# Binding an acidic helix and its neighbouring loop

How can a small protein hold on to a surface that water already solvates well? Our target, a lipocalin-like domain-containing protein from Hyphomicrobiales, presents a helix rich in carboxylates beside a loop that mixes exposed backbone groups with small hydrophobic side chains. Covering polar groups strips away their water, and a binder has to repay that cost with interactions of its own.

We compare a series of variants of a 74-residue helical minibinder. All structures and shifts in binding described here are computed, and none is measured. Each step alters the template, meaning the best design so far, and is judged against it.

Target sequence: MATAEALLGTWKMISWTRELVATGAVTDAMGSDPVGYISYQPDGRMMALVLDRNRVKPVGSAPSPEEKIDLFDSMLAYAAAYTLEDDKVTHHVDAAWNPTWQIDLIRPYTLVGDRLVISGAPGHDPATGEAVIYRMEFRKV

Starting binder sequence: SEEQRRRFREILARMEGIVDDLERGAIPASPAVSAEFNELFRELSEANNRGEDVDKEVVRGLFRARVKFRRLMQ

Computed backbone of the complex, before any changes:
């Protein structure tokens, strides 16, 4: 199946956004220019690392509690086995920066040429409470 | 320069003002508020990461303001 082979490799993140279902308006979920990669390998493993580009260097050599909170909140990092269906990939997360993410993440996706779009679970806009769709967009390295 | 340090303190004060206004309900949690806060944050964080003379107290305040902001905007 050509889709499985097309997914293999390393994908550089272009954006991580939320879209209001009612209006189609789009806002950023991890800053305006997130830094990140997702990689799918033939051995059935994948990895993701995504950072807010505007992470702040801590004042001292050891970060304070508030600095730790901000640094923890401005990133995503995990490793997983993955299984693939026609229109979704499931990440069976077994290692994560945040252990609450060590679950199965079922992700609808689209793959057109060198562009990969992975959808998050449906959610609500933190500012308004309105229904949103989270999307992560990548380009093949 | 002292002018730059004053500018950085003013940026932080504006960010703290936004957080305070959100906490007491004086302004709505909106995309416009988020955009302003994030642009101020970006300016100050980039200056710090470039090694410009940002007071340690201002950097600590930057972290505190962002932590509170994220909590309020959840």
């Amino acid at each position: 199946m050509a889709t499985a082979e097309a997914l293999l490799g390393t994908w550089k993140m272009i954006s991580w956004t939320r879209e209001l279902v009612a209006t189609g308006a789009v806002t950023d979920a991890m800053g305006s220019d997130p830094v990140g990669y997702i990689s799918y390998q033939p051995d059935g493993r994948m990895m993701a690392l995504v950072l807010d580009r505007n992470r702040v260097k801590p004042v001292g050599s050891a970060p304070s509690p508030e600095e730790k909170i901000d640094l923890f909140d401005s990133m995503l990092a995990y490793a997983a086995a993955y299984t693939l269906e026609d229109d979704k990939v499931t990440h069976h997360v077994d290692a994560a920066w945040n252990p609450t993410w060590q679950i199965d993440l079922i992700r609808p996706y689209t793959l057109v040429g060198d562009r990969l779009v992975i959808s998050g679970a449906p959610g609500h806009d933190p500012a308004t409470g309105e229904a949103v769709i989270y999307r992560m967009e990548f380009r093949k390295v | 320069s002292e002018e730059q340090r004053r500018r950085f303190r003013e940026i932080l004060a504006r960010m703290e003002g936004i957080v305070d206004d959100l906490e007491r309900g004086a302004i709505p949690a909106s995309p416009a508020v988020s955009a302003e806060f994030n642009e101020l944050f970006r300016e100050l964080s980039e200056a710090n990461n470039r090694g410009e003379d940002v007071d340690k107290e201002v950097v600590r305040g930057l972290f505190r303001a962002r932590v509170k902001f994220r909590r309020l905007m959840q």

## The target loop and the carboxylates beside it

Step 1 makes the change Asn49Glu in the binder's second helix. Asn49 hydrogen bonds to the backbone of target Arg55 and Lys57 and rests against Lys57. Our model estimates that the change diminishes binding, so the template stays. The variant has no reliable predicted placement on the target. A likely reason is that an amide can donate hydrogen bonds to backbone carbonyls, whereas a carboxylate can only accept them.

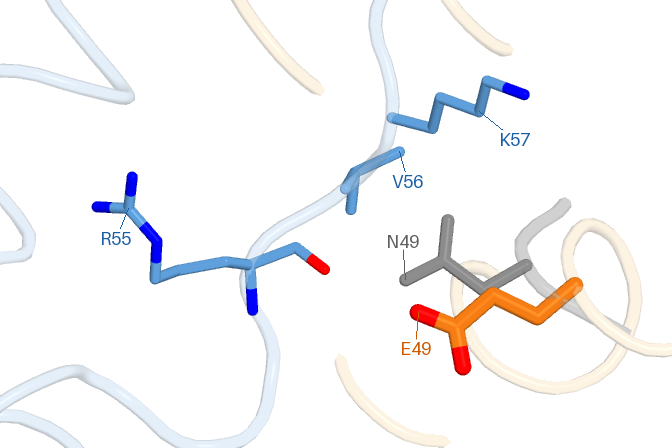
Asn49Glu beside target Arg55, Val56 and Lys57, with the old side chain in gray, the new one in orange and target residues in blue. Here and below, any dashes link polar atoms that lie close in one sampled model; the text counts only contacts that most of the models share.

In step 2, two changes are made to the binder's third helix: Leu62Gln + Arg70Lys. Leu62 lies against target Val56, while Arg70 forms a salt bridge with target Asp70 and touches Asp73. The predicted outcome for binding is a decline, and neither change is kept. The model cannot place this variant with confidence. Either a polar amide beside a valine or the loss of arginine's broad charged group could be responsible.

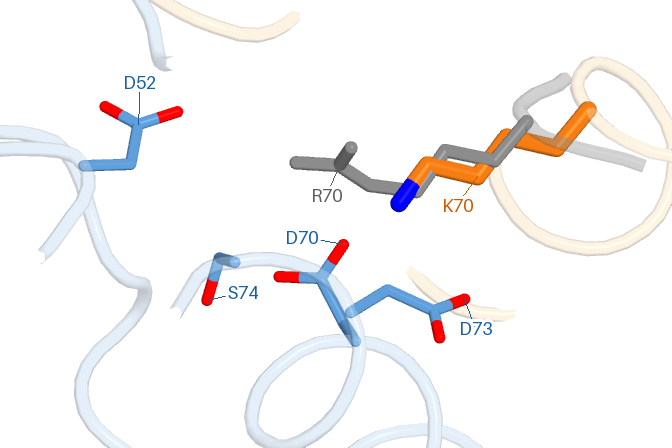
Arg70Lys with target Asp52, Asp70, Asp73 and Ser74.

Step 3, Arg42Val + Arg60Thr, replaces binder arginines that touch target Asn54 and Val59, respectively. The modelled grip of this variant on the target loosens, and it is set aside. Its bound geometry is uncertain. The pair removes positive charge from a binder facing an acidic site and puts β-branched residues, which helices tend to disfavor, in both places; either effect may contribute.

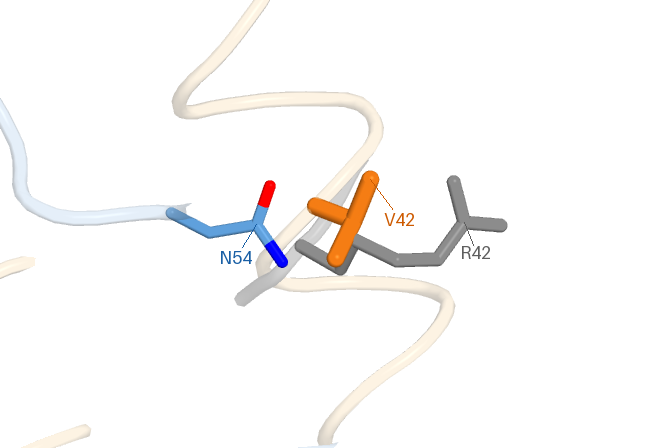
Arg42Val next to target Asn54.

Step 4 is Ser45Thr + Arg66Tyr. Binder Ser45 only grazes target Asn54 and Val56, while Arg66 forms salt bridges with target Asp52 and Asp70. Computationally, the binder carrying this pair binds unfavorably compared with the template, which stands. No dependable complex emerges. Tyrosine has no charge to offer the aspartates, a plausible cause, although threonine's added methyl group may also matter.

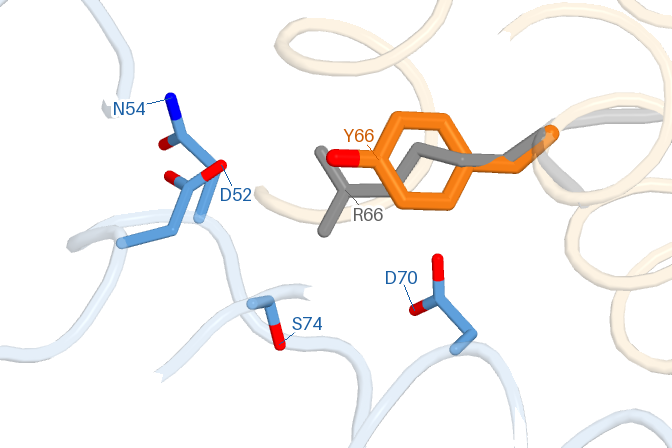
Arg66Tyr, laid onto the template's pose, with target Asp52, Asn54, Asp70 and Ser74.

Step 5, Lys56Trp + Arg66Tyr, replaces the same salt-bridging arginine along with a binder lysine that touches target Val59. Following these changes, the complex is predicted to be less stable, and the template is retained. Again the new contacts cannot be read reliably. Suspicion falls on Arg66Tyr because it is shared with the previous step, but neither step isolates it.

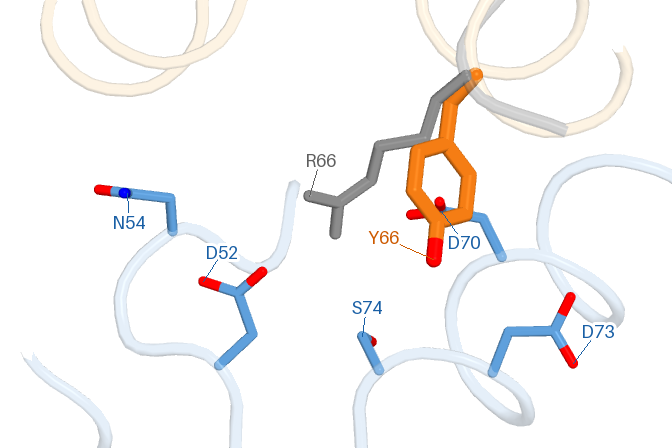
Arg66Tyr, superimposed on the template's pose, with target Asp52, Asn54, Asp70, Asp73 and Ser74.

## Along the target helix and out to the binder's tail

Step 6 brings Arg64Lys, at a binder position that leans on target Glu66. Set against the template, the variant is predicted to bind about the same, so Arg64 stays. Lysine also leans on Glu66, which suggests that either long, positive side chain serves in this setting.

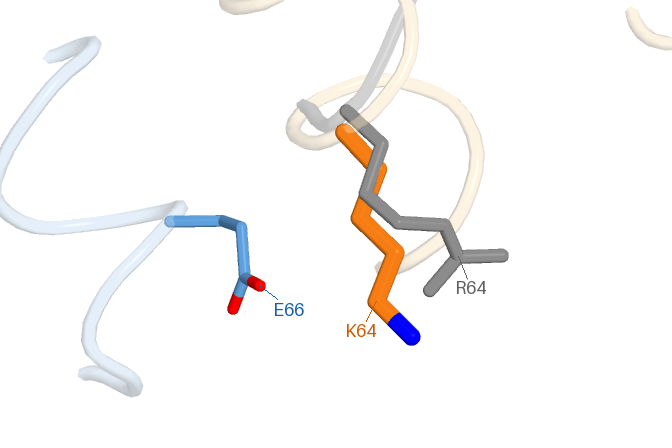
Arg64Lys beside target Glu66.

Step 7 is Gln74Phe at the binder's C-terminus, where glutamine just brushes target Pro126. Our model estimates that the change leaves binding essentially unaltered, and it is not carried forward. The phenyl ring settles against target Thr27. A contact made by a chain end may be too mobile to add much.

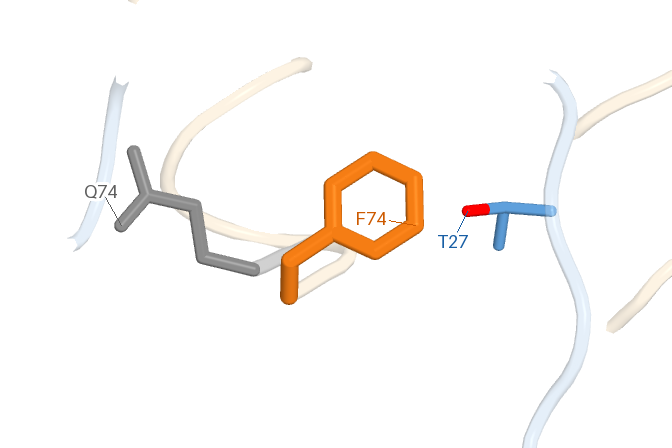
Gln74Phe near target Thr27, with the old binder laid onto the new pose.

In step 8, the binder receives Asn48His + Val67Ile. Asn48 hydrogen bonds to the backbone of target Lys57, and Val67 sits against target Ile69 and Asp70. The predicted outcome for binding is a large improvement, and this variant becomes the template.

His48 keeps the backbone bond and also presses against Lys57, while Ile67 reaches target Glu66 in addition to valine's partners. Elsewhere, binder Arg64 gains a salt bridge to target Glu66, Arg66 a hydrogen bond to the backbone of target Asn54, and Arg70 a contact with target Ser74. Binder Phe63 loses touch with target Lys57 and Pro58. Slightly larger side chains may seat the binder better and bring its arginines into register, but we cannot divide the credit between the changes.

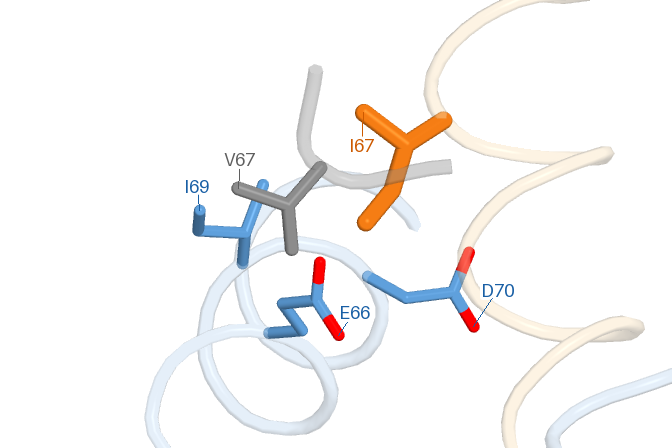
Val67Ile with target Glu66, Ile69 and Asp70.

## The polar centre of the interface

Step 9 is Arg60Ile + Arg66Lys. Binder Arg60 touches target Val59, and Arg66 now engages target Asp52, Asp70 and the backbone of Asn54. The variant's predicted grip loosens greatly, so the template holds. No trustworthy structure results. Lysine preserves the charge at position 66, so arginine's ability to bond in several directions may be what is missing, though the charge lost at position 60 could count too.

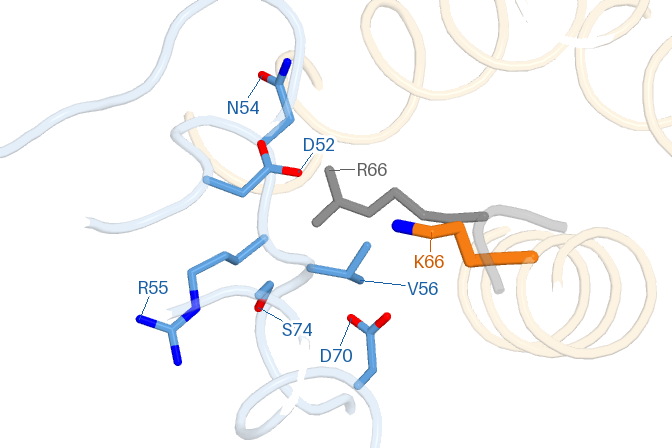
Arg66Lys among target Asp52, Asn54, Arg55, Val56, Asp70 and Ser74.

Step 10, Asn49Asp, returns to the binder residue that bonds to the backbone of target Arg55 and Lys57. Computationally, this variant binds very unfavorably compared with the template, and Asn49 stays. The model settles on no clear arrangement. Aspartate has nearly the shape of asparagine, so size is an unlikely explanation. As with glutamate, a hydrogen-bond donor is gone and a charge that is costly to bury takes its place.

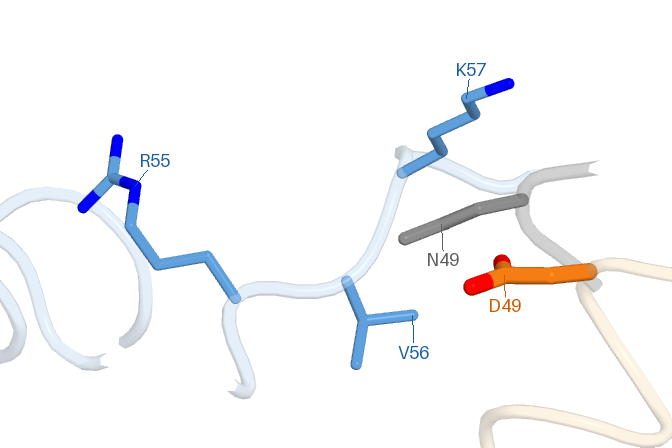
Asn49Asp beside target Arg55, Val56 and Lys57.

Step 11 makes the change Ser45Asp, where the binder's serine lightly touches target Asn54 and Val56. Following it, the modelled complex is far less stable, and the change is dropped. With no credible pose to inspect, we can only infer that a larger, negative group fits poorly so near the loop. A residue with little contact can still have little freedom to vary.

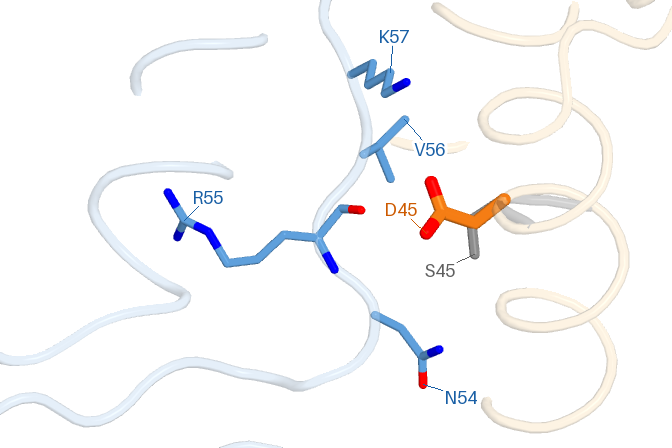
Ser45Asp, laid onto the template's pose, with target Asn54, Arg55, Val56 and Lys57.

Step 12 is Arg66Tyr + Arg70Asn. In the template, both binder arginines form salt bridges with target Asp52 and Asp70, and Arg70 also lies against target Asp73 and Ser74. Set against the template, the variant is predicted to bind much more weakly and is discarded. Its position on the target is unresolved. Removing both charges probably leaves the clustered aspartates without adequate partners.

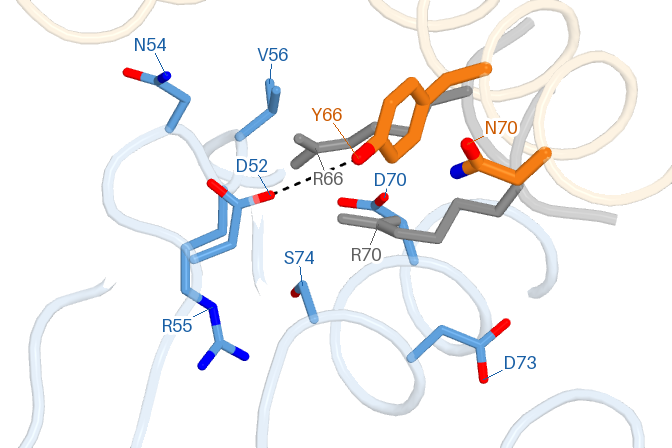
Arg66Tyr + Arg70Asn with target Asp52, Asn54, Arg55, Val56, Asp70, Asp73 and Ser74.

## The face of the binder's third helix

Step 13 combines Lys56Leu + Ile67Gln. Binder Lys56 meets target Val59, and Ile67 lies across target Glu66, Ile69 and Asp70. Our model estimates that the pair sharply diminishes binding, leaving the template in place. It yields no firm picture of the complex. Glutamine may be a poor match for a patch formed by an isoleucine and the carbon atoms of its acidic neighbours, but the leucine's part is unknown.

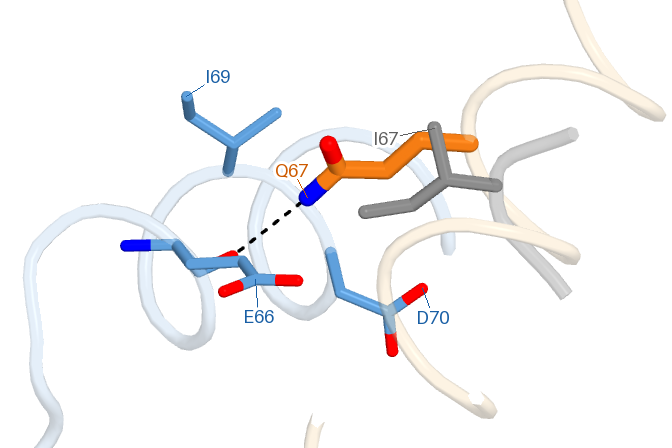
Ile67Gln against target Glu66, Ile69 and Asp70.

In step 14, the changes made to the binder are Ile67Val + Met73Leu. Ile67 covers the patch just described, while Met73 only skims target Arg18. The computed outcome for binding is a steep decline, and neither change is kept.

Val67 still touches target Ile69 and Asp70 but no longer Glu66, and Leu73 makes no lasting contact. The salt bridge from binder Arg64 to target Glu66 disappears, as does the contact of binder Arg70 with target Ser74. This mirrors part of step 8 and suggests that isoleucine's extra carbon matters, although both comparisons include a second change.

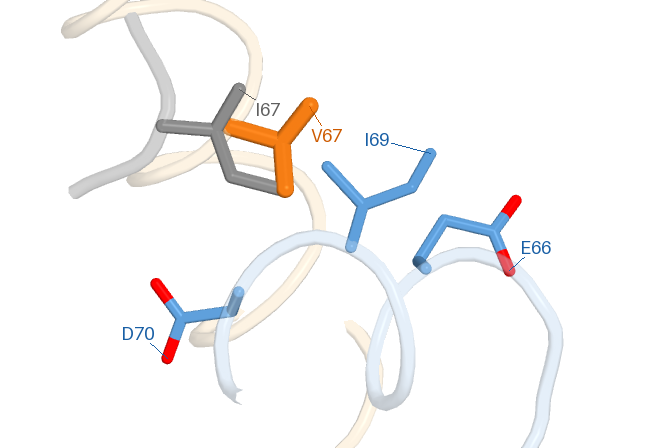
Ile67Val with target Glu66, Ile69 and Asp70.

Step 15 is Phe63Val, replacing a binder ring that rests on target Val56, Glu67 and Asp70. The variant's predicted grip on the target tightens, and it becomes the template.

Valine keeps those partners and adds target Glu66, while binder Glu46 gains a hydrogen bond to target Asn54. Binder Lys56 and Arg60 release target Val59, and binder Leu62 leaves target Val56. This single change accounts for the gain, perhaps because a compact side chain lets the binder settle closer to the target helix.

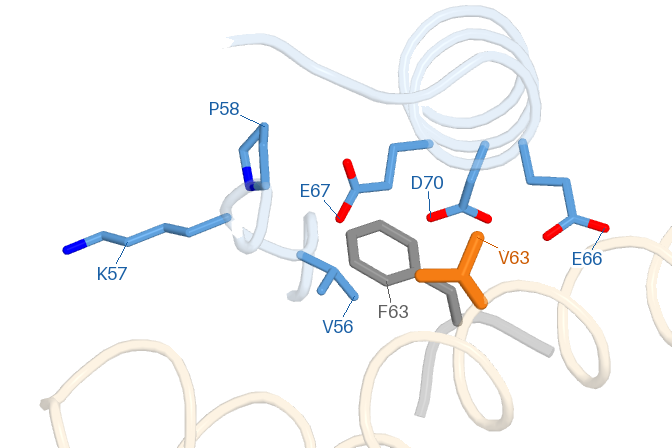
Phe63Val among target Val56, Lys57, Pro58, Glu66, Glu67 and Asp70.

Step 16 is Arg42Gln + Arg70Tyr. Binder Arg42 touches target Asn54, while Arg70 pairs with target Asp70 and lies against Asp73. Computationally, the binder carrying these changes binds less favorably than the template, which is retained.

Gln42 still touches Asn54, and Tyr70 keeps the Asp73 contact and hydrogen bonds to target Asp52. However, position 70 loses its salt bridge, and binder Glu46 and Arg66 lose their hydrogen bonds to target Asn54. A neutral hydroxyl apparently does not make up for the lost charges and bonds.

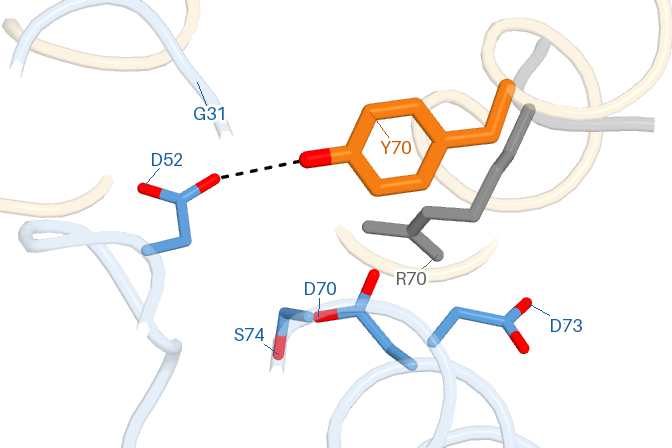
Arg70Tyr with target Gly31, Asp52, Asp70, Asp73 and Ser74.

## The binder's second helix, from the rim inward

Step 17 brings Ser34Tyr + Phe41Gln. Binder Ser34 has no persistent contact with the target, and Phe41 sits against target Asn54 and Val56. Following these changes, the complex is predicted to be more stable, and both enter the template.

Tyr34 reaches target Asp28 on a strand, while Gln41 only grazes Asn54. Binder Ser45 now nestles against target Asn54, and binder Leu62 and Arg66 against target Val56, although binder Glu46 gives up its bond to Asn54. The gain could come from the new rim contact, from neighbours closing in once the phenyl ring is gone, or from both.

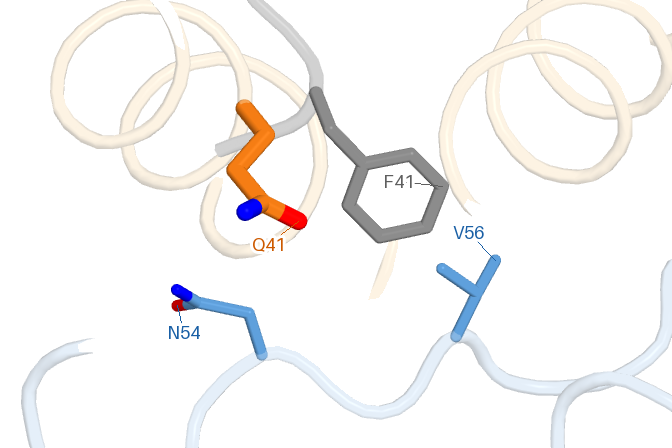
Phe41Gln beside target Asn54 and Val56.

Step 18, Tyr34Phe + Gln41Phe, alters the binder tyrosine on target Asp28 and the glutamine near target Asn54. Set against the template, this variant is expected to bind more weakly, so Tyr34 and Gln41 stay.

Phe34 finds no steady partner, and Phe41 returns to target Asn54 and Val56. Binder Arg70 regains target Ser74, but binder Arg42 loses a hydrogen bond to target Ser32, and binder Ser45 and Leu62 lose their close fit to the loop. This is consistent with a useful hydroxyl at position 34, an obstructive ring at position 41, or both.

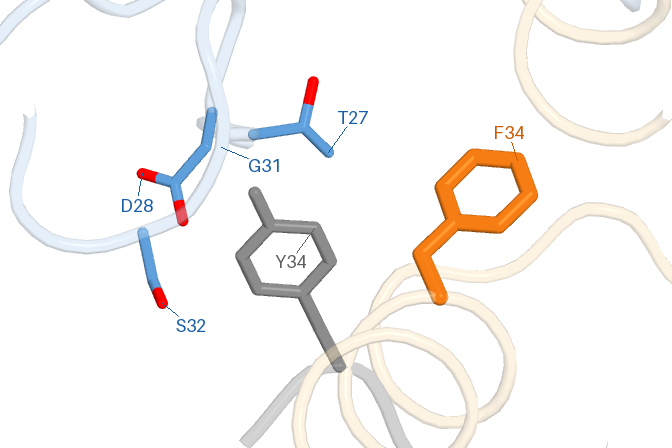
Tyr34Phe with target Thr27, Asp28, Gly31 and Ser32.

Step 19 is Asn49Val + Arg66Lys. Binder Asn49 bonds to the backbone of target Arg55 and Lys57, while Arg66 bridges target Asp52 and Asp70, bonds to the Asn54 backbone and touches Val56. Our model estimates that the pair greatly diminishes binding, and the template stands.

Val49 makes only glancing contact with Lys57, and its position's hydrogen bonds are gone. Lys66 keeps arginine's contacts except the salt bridge to Asp52. Binder Val63 and Ile67 also draw away from target Asp70. Either change could explain the result: valine has no side-chain donor, and lysine here serves just one of the aspartates.

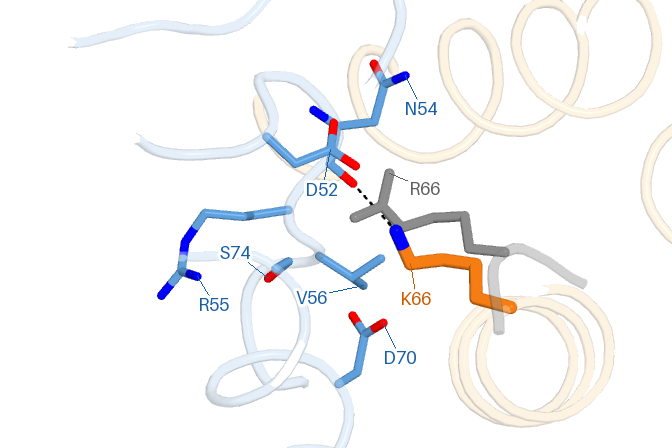
Arg66Lys with target Asp52, Asn54, Arg55, Val56, Asp70 and Ser74.

## The interface as a whole

The best design in the series is that of step 17, which is predicted to bind far better than the start and has a confidently modelled interface. It carries Ser34Tyr + Phe41Gln + Asn48His + Phe63Val + Val67Ile.

Final binder sequence: SEEQRRRFREILARMEGIVDDLERGAIPASPAVYAEFNELQRELSEAHNRGEDVDKEVVRGLVRARIKFRRLMQ

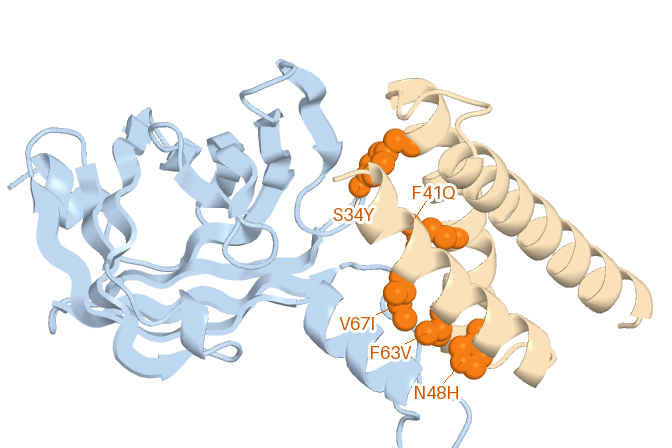
The whole final complex, with the target in pale blue, the binder in pale orange and side chains that differ from the start as orange spheres.

At the target loop, the predictions favor neutral hydrogen-bonding residues on the binder: Asn49 and His48 against the backbone, and a small serine at position 45. For target Asp52 and Asp70, they favor binder arginines at positions 66 and 70. Every variant replacing either is predicted to bind less well, though each also carries another change.

Between these polar anchors, the predictions favor aliphatic side chains of fitting size, with valine preferred to phenylalanine at binder position 63 and, on evidence from paired changes, leucine at 62 and isoleucine at 67. Binder Tyr34 and Gln41 are favored as a pair, while positions 64 and 74 tolerate the replacements tried. What the predictions most directly advise against is a carboxylate at binder position 45 or 49, followed by giving up the arginines that face the aspartates or putting polar groups at positions 62 and 67.